User: A phenylalanine sits among charged side chains on a helix of my target, a phosphohydrolase from Oscillatoriaceae. How does my minibinder meet it?

Target: MTITGYTRMDTLTKEQWDFTNQCFDELVNSLTDRIIKTLLDLRGHKMGSQVDRLEHCLQTATRAFRDGADEEMVVCALLHDIGDDLAPYNHGQVAAAILRPYVSPENAWMIEHHEVFQGYYFQHFIGGDRDERNKFKGHPAFEQTIIFCDRWDQLSFDPNYDTMSLSDFRPMLESVLSHKPMIYQQKDPIK

Starting binder: MKEKDKKIYQKMLERKYGLTEEEYAKVDEIAAILEERAKDGPYSPFFAYQVIKIYQEGKLKEN

Computed backbone of the complex, before any changes:
Amino acid sequence: MTITGYTRMDTLTKEQWDFTNQCFDELVNSLTDRIIKTLLDLRGHKMGSQVDRLEHCLQTATRAFRDGADEEMVVCALLHDIGDDLAPYNHGQVAAAILRPYVSPENAWMIEHHEVFQGYYFQHFIGGDRDERNKFKGHPAFEQTIIFCDRWDQLSFDPNYDTMSLSDFRPMLESVLSHKPMIYQQKDPIK
Amino acid sequence: MKEKDKKIYQKMLERKYGLTEEEYAKVDEIAAILEERAKDGPYSPFFAYQVIKIYQEGKLKEN
């Protein structure tokens, strides 16, 4: 049966909205593929380093993985710069918004603010305050964000690193993204 | 995935699901059998994950 799509929300029928919810479910079920496609679009953008932005994300995830970080942290590392192409002024906010439904508040906060913490490595060259991150001392995620930037992110520009492939990370990504977000468990997000 | 990284992945799954090395070896053996019987293509994503869930359900019933 063909349902004619709505042209205004104030004339919605239940049947039209049921079809919209079906479309939403299909969108959710294909999320991993779209994220992988978006990561692949980071290829070729070196931005002055010796590796492109996809390799940078893969290295960050690989370093976290090999240090024994849990699955959620590894996926955070993999996606931390996914916003580079679409949101060059606020890519941490984009990455955090994507991750927030699926990860702990501390991990979402870490990704949202990792740019400020990375400033420790360059802000002194451009007249900024490399210690701006210290305004967050006392936050539950403060120390983990220091570690993320120091041990995994800032090192991940090595063209000779033995970096794991995107296909190696896919099962971890699917696992994290398959969790139903807390905000949708008591009510349907579109109903 | 390289062998060194497979061992790291094994330990990640062991921590996540509370499995011993022996329990994981059983999961891995079952996953290999299921993959062989699937016939329709390469290793299915999450085979190990699915087998872990089935194993844990069976473990709970052993009370």

Reply: That is target Phe65, and binder Asp5, Ile8, Tyr9 and Met12, all on the first helix, lie against it. Every structure and binding effect discussed here is computed, not measured. Residues I number 65 or higher are the target's, and the rest are the binder's.

User: The first candidate combines p.Glu14Met, in the first helix, with p.Tyr43Ser, in a loop. Neither original residue keeps contact with the target. Is it predicted to bind more strongly?

Reply: Yes, it appears to, and it becomes the incumbent, the design that further changes build on. Neither new residue settles on the target, although binder Tyr49 now rests against target Ser175. The benefit may be indirect, and neither change can take the credit alone.

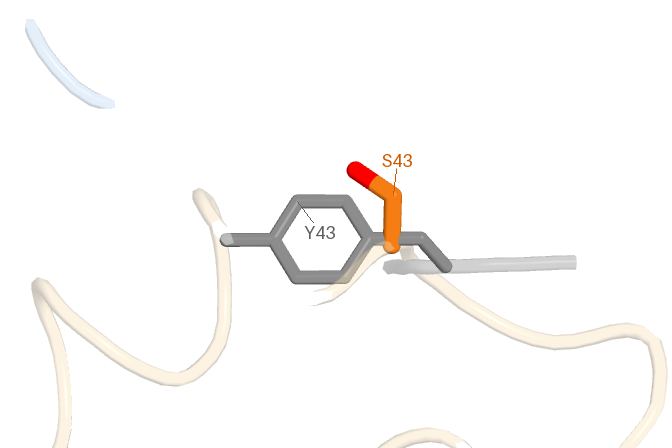
Close-up of p.Tyr43Ser with the old binder laid onto the new pose, old side chain gray and new one orange; target residues, blue in close-ups, are too distant to appear. Here and below, any dashes link polar atoms that lie close in one sampled model; only those that persist from model to model count as bonds in the text.

User: Binder Tyr9 lies against target Phe65 and Met172, while Lys16 forms a salt bridge with Glu71 and a hydrogen bond with Ser175. Is p.Tyr9Ile with p.Lys16Tyr likely to hurt the interaction?

Reply: Yes, it likely hurts it badly, so the incumbent stays. The binder cannot be placed reliably, which leaves no new contacts to read. Losing the charge pair with Glu71 is a plausible cause, but position 9 may contribute.

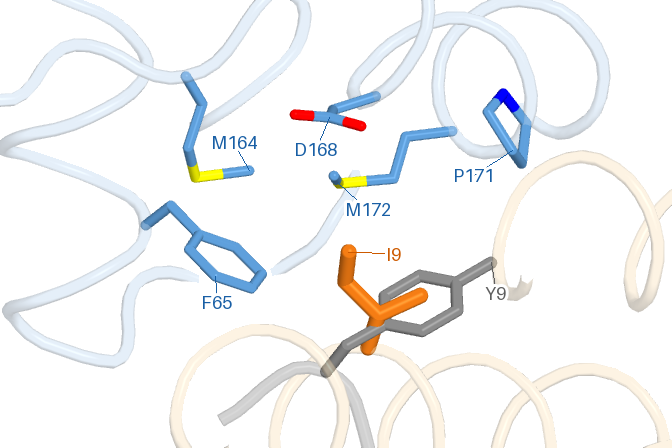
Close-up of p.Tyr9Ile with target Phe65, Met164, Asp168, Pro171 and Met172.

User: Binder Met12 nestles against target Phe65, Glu71 and Met172, and Phe46, in the third helix, grazes Pro171. True or false: p.Met12Asn with p.Phe46Asp would cost some binding.

Reply: True, the predicted loss is large, and the candidate is dropped. No trustworthy bound arrangement emerges. Both changes put polar groups beside nonpolar surface, where shedding their water probably costs more than they recover.

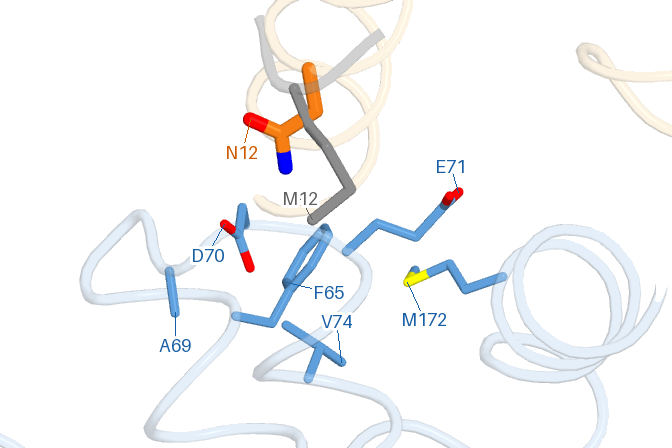
Close-up of p.Met12Asn with target residues including Phe65, Glu71, Val74 and Met172.

User: Binder Lys4 pairs with target Asp162 but sits near the similarly charged Arg66. Ile8 touches Phe65 and Arg66. So if I introduce p.Lys4His and p.Ile8Trp, does binding go down?

Reply: No, predicted binding holds steady, and the incumbent remains. Trp8 spreads across target Phe65, Arg66, Asp67 and Gly68, and binder Tyr9 gains a hydrogen bond to the Asp168 backbone. However, His4 has no lasting partner and Asp5 leaves Phe65, so gains and losses may cancel.

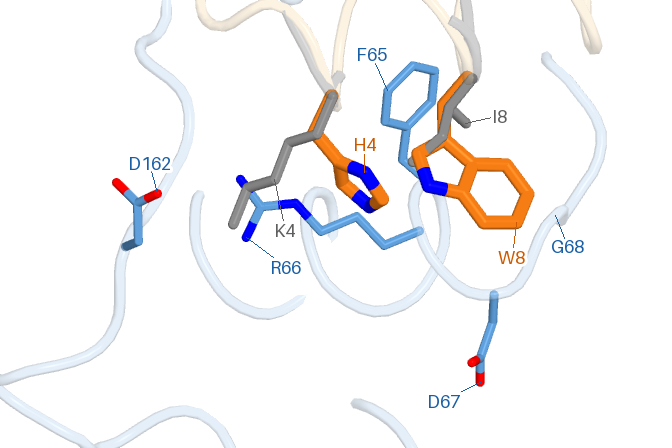
Close-up of p.Ile8Trp and p.Lys4His with target Phe65, Arg66, Asp67, Gly68 and Asp162.

User: Binder Tyr49, in the third helix, rests on target Ser175. Tell me whether p.Tyr49His binds better or worse than the incumbent.

Reply: Neither; modelled binding looks about equal, and the change is not kept. His49 forms a hydrogen bond with Glu71 and lies against Pro171 and Ser175. Another ring with a polar edge can apparently stand in for tyrosine here.

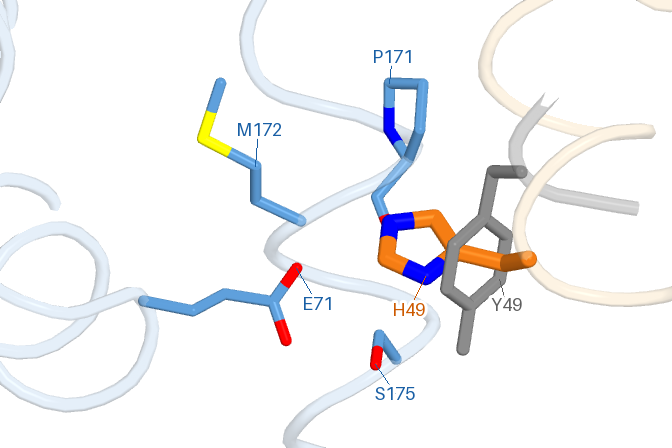
Close-up of p.Tyr49His with target Glu71, Pro171, Met172 and Ser175.

User: Binder Lys4 pairs with target Asp162, and Lys16 lies along Glu71, bonding with it and Ser175. If you tried p.Lys4Pro with p.Lys16Arg, what would you anticipate?

Reply: A decline in predicted binding, so both lysines stay. Arg16 keeps the salt bridge and hydrogen bond but not the close packing on Glu71, while Pro4 holds no contact. Proline lacks a backbone amide hydrogen and might also disturb the start of the helix, though either change could be responsible.

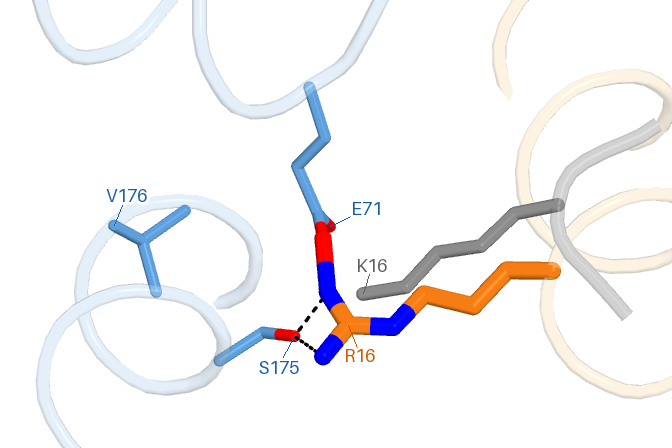
Close-up of p.Lys16Arg with target Glu71, Ser175 and Val176.

User: Binder Ile8 touches target Phe65 and Arg66, and Arg15, on the same helix, just reaches Gly68. Is the candidate with p.Ile8Val and p.Arg15Ser predicted to bind more strongly?

Reply: Yes, it appears to, and both changes enter the incumbent. Val8 touches only Phe65, Ser15 has no steady partner, and Tyr9 gains a hydrogen bond to the target's Asp168 backbone. Smaller side chains may let the helix seat better. That bond alone is a doubtful explanation, since it also forms in the Trp8 candidate without a net gain.

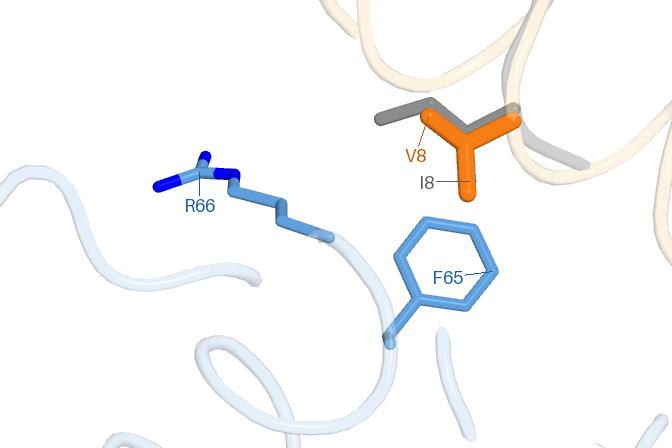
Close-up of p.Ile8Val with target Phe65 and Arg66.

User: Binder Tyr9 now has that bond plus its contacts with Phe65 and Met172. Pro45, in the third helix, brushes target Pro171. Is p.Tyr9Leu with p.Pro45Ala likely to hurt?

Reply: No, it is predicted to help, and this becomes the incumbent. Leu9 keeps only Phe65, and Ala45 skims Asp168 and Pro171. Meanwhile, binder Ser43 settles against target Asp168 with a hydrogen bond, and Tyr49 reaches Met172. Together the changes may let the loop and third helix fit more closely.

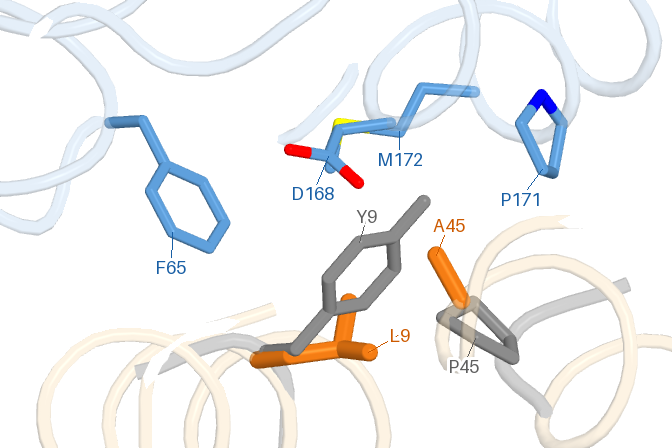
Close-up of p.Tyr9Leu and p.Pro45Ala with target Phe65, Asp168, Pro171 and Met172.

User: Binder Phe46 grazes target Pro171. Tyr49 now has a hydrogen bond to Glu71 and lies against it, Pro171, Met172 and Ser175. True or false: p.Phe46Tyr with p.Tyr49Trp would cost some binding.

Reply: True, much of the computed binding is lost, and the incumbent stands. Tyr46 presses on Pro171, but Trp49 engages only Ser175, through packing and a hydrogen bond, and Ser43 lets go of Asp168. The larger rings may not fit the existing arrangement.

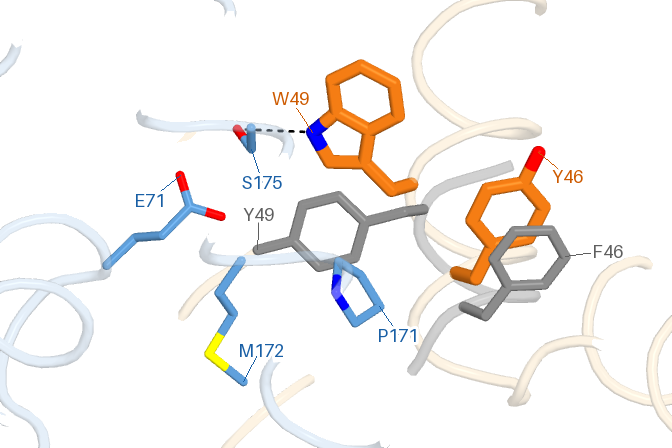
Close-up of p.Tyr49Trp and p.Phe46Tyr with target Glu71, Pro171, Met172 and Ser175.

User: Binder Ser43 bonds to target Asp168, and Tyr49 spans Glu71, Pro171, Met172 and Ser175. So if I introduce p.Ser43Leu and p.Tyr49Ser, does binding go down?

Reply: Yes, it is predicted to drop sharply, and neither change is kept. Leu43 only brushes Pro171, and Ser49 hardly reaches Ser175. Leucine's side chain cannot form the hydrogen bond and serine lacks the ring's reach, losses that probably outweigh Ala45's firmer contact with Pro171.

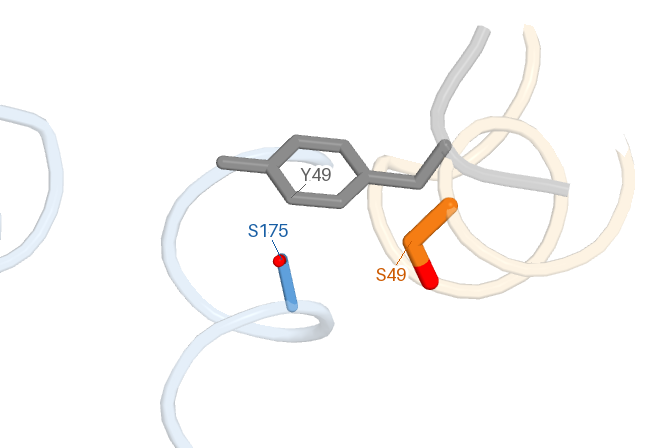
Close-up of p.Tyr49Ser with target Ser175, the old binder laid onto the new pose.

User: Binder Lys2, in the opening loop, forms a salt bridge with target Asp162. Asp5 forms another with Arg66 and touches Phe65 and Met164. Tell me whether p.Lys2Gln with p.Asp5Ala leaves binding better or worse.

Reply: Far worse, by prediction, so the incumbent holds. The candidate finds no dependable position on the target. Those charge pairs may anchor this end of the binder, though their separate contributions are unknown.

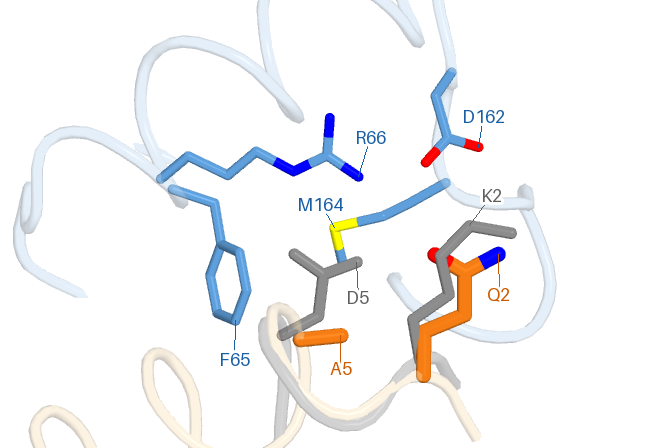
Close-up of p.Asp5Ala and p.Lys2Gln laid onto the earlier design's pose, with target Phe65, Arg66, Asp162 and Met164.

User: Binder Leu9 touches target Phe65, and Tyr49 links Glu71 to the patch around Met172. What would you anticipate from p.Leu9Met with p.Tyr49Ser?

Reply: A steep decline in expected binding, leaving the incumbent in place. Met9 reaches both Phe65 and Met172, and Phe46 leans on Pro171, but Ser49 merely grazes Pro171. Asp5 also loses its packing against Phe65, as does Ser43 against Asp168. Both declining Ser49 candidates lack the tyrosine ring, which suggests it matters, although neither isolates it.

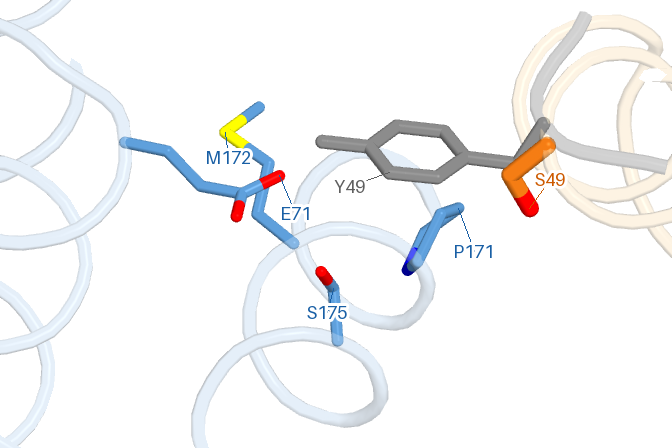
Close-up of p.Tyr49Ser with target Glu71, Pro171, Met172 and Ser175.

User: Binder Lys4 pairs with target Asp162 near Arg66, and Ala45 skims Asp168 and Pro171. Is the candidate with p.Lys4Trp and p.Ala45Leu predicted to bind more strongly?

Reply: No, it is predicted to bind much more weakly and is set aside. Trp4 hardly meets Arg66. Leu45 presses on Asp168 and Pro171, and Phe46 on Pro171, but packing is lost between Asp5 and Met164, Leu9 and Phe65, and Ser43 and Asp168. The added bulk may lever the binder away from those contacts.

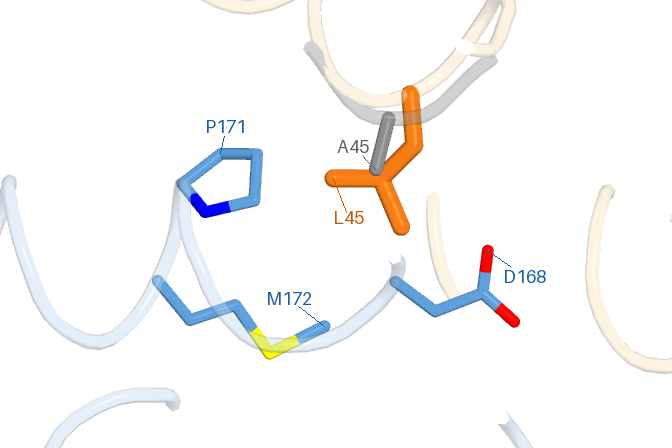
Close-up of p.Ala45Leu with target Asp168, Pro171 and Met172.

User: Binder Ser44, in the third helix, has no steady target contact. Is p.Ser44Tyr likely to hurt the interaction?

Reply: No, it is expected to help, and it joins the incumbent. Tyr44 has no lasting partner on the target either, so the contacts do not explain the gain.

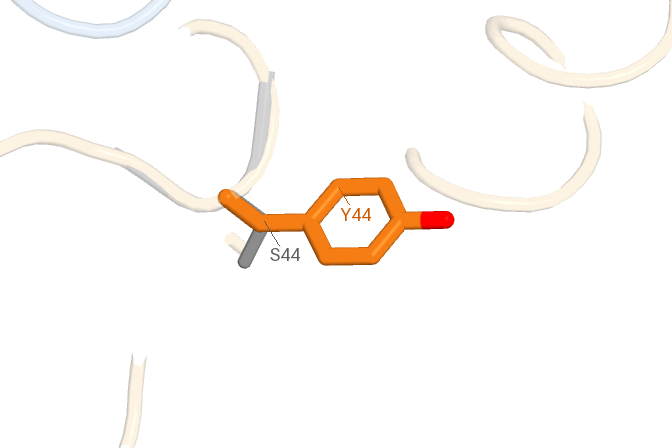
Close-up of p.Ser44Tyr, with no target residue near enough to be drawn.

User: Binder Met12 touches target Phe65, Glu71 and Met172. Tyr49 bonds to Glu71 and covers Pro171, Met172 and Ser175. True or false: p.Met12Tyr with p.Tyr49Ser would cost some binding.

Reply: True, predicted binding falls, and the incumbent stays. Tyr12 forms a hydrogen bond with Glu71 and touches it and Met172, but misses Phe65. Ser49 keeps only Pro171. Ala45 settles onto Asp168 and Pro171, while Lys16 loses its packing against Glu71. The new tyrosine may partly replace the old one, which would fit a milder decline than in the other Ser49 candidates, though the incumbent differs too.

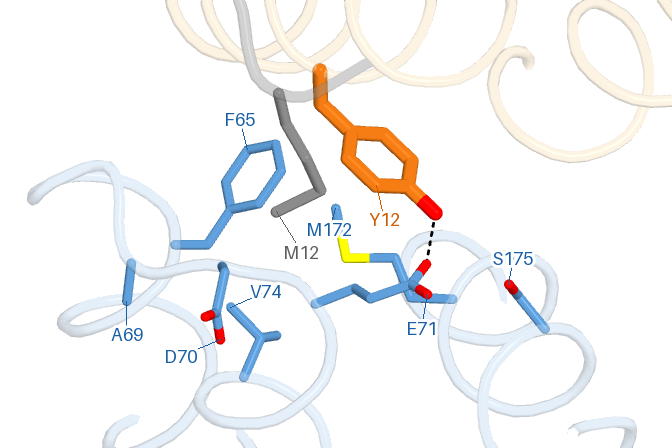
Close-up of p.Met12Tyr with target residues including Phe65, Glu71, Met172 and Ser175.

User: Binder Tyr17, in the first helix, just brushes target Ser175. So if I introduce p.Tyr17Gln, does binding go down?

Reply: No, computed binding holds steady, and the change is not adopted. Gln17 makes no lasting contact, suggesting that the ring's glancing touch adds little.

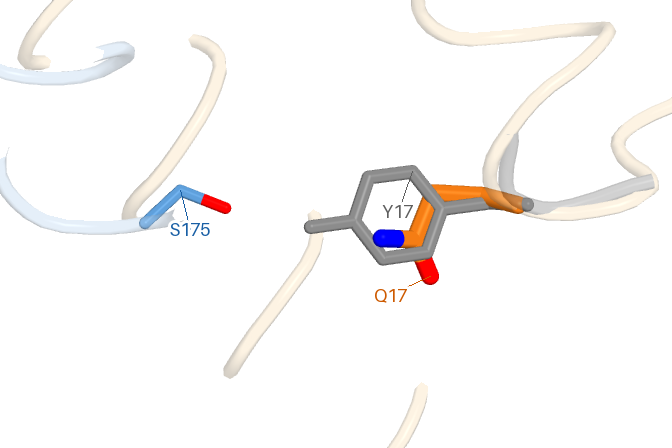
Close-up of p.Tyr17Gln with target Ser175.

User: Which design is best overall, and what does this target want?

Reply: The best is the incumbent, carrying p.Ile8Val, p.Tyr9Leu, p.Glu14Met, p.Arg15Ser, p.Tyr43Ser, p.Ser44Tyr and p.Pro45Ala. It is predicted to bind far better than the starting design, with a confidently modelled interface.

Final binder: MKEKDKKVLQKMLMSKYGLTEEEYAKVDEIAAILEERAKDGPSYAFFAYQVIKIYQEGKLKEN

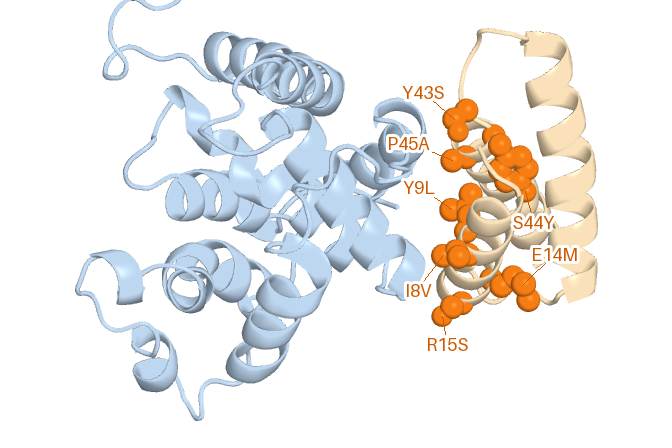
The whole final complex, with the target pale blue, the binder pale orange and side chains that differ from the start as orange spheres.

The predictions favor moderately sized nonpolar side chains at binder positions 8, 9 and 12 against target Phe65, with Met12 also reaching Met172. Around that core they favor complementary charges: binder Lys2 for target Asp162, Asp5 for Arg66, and Lys16 for Glu71. They also favor a small hydrogen-bonding residue at 43 for target Asp168, and a polar-edged ring at 49 that bonds to Glu71 while covering Pro171 and Ser175. Tyrosine serves there, and histidine looks comparable in an earlier incumbent. Tyrosine at 44 is favored for reasons the contacts leave open.

Most changes come in pairs, so the warnings are inferences. The predictions argue against removing the salt bridges at 2, 5 and 16, putting short polar residues at 12 and 46, adding bulk at 45, and using serine or tryptophan at 49.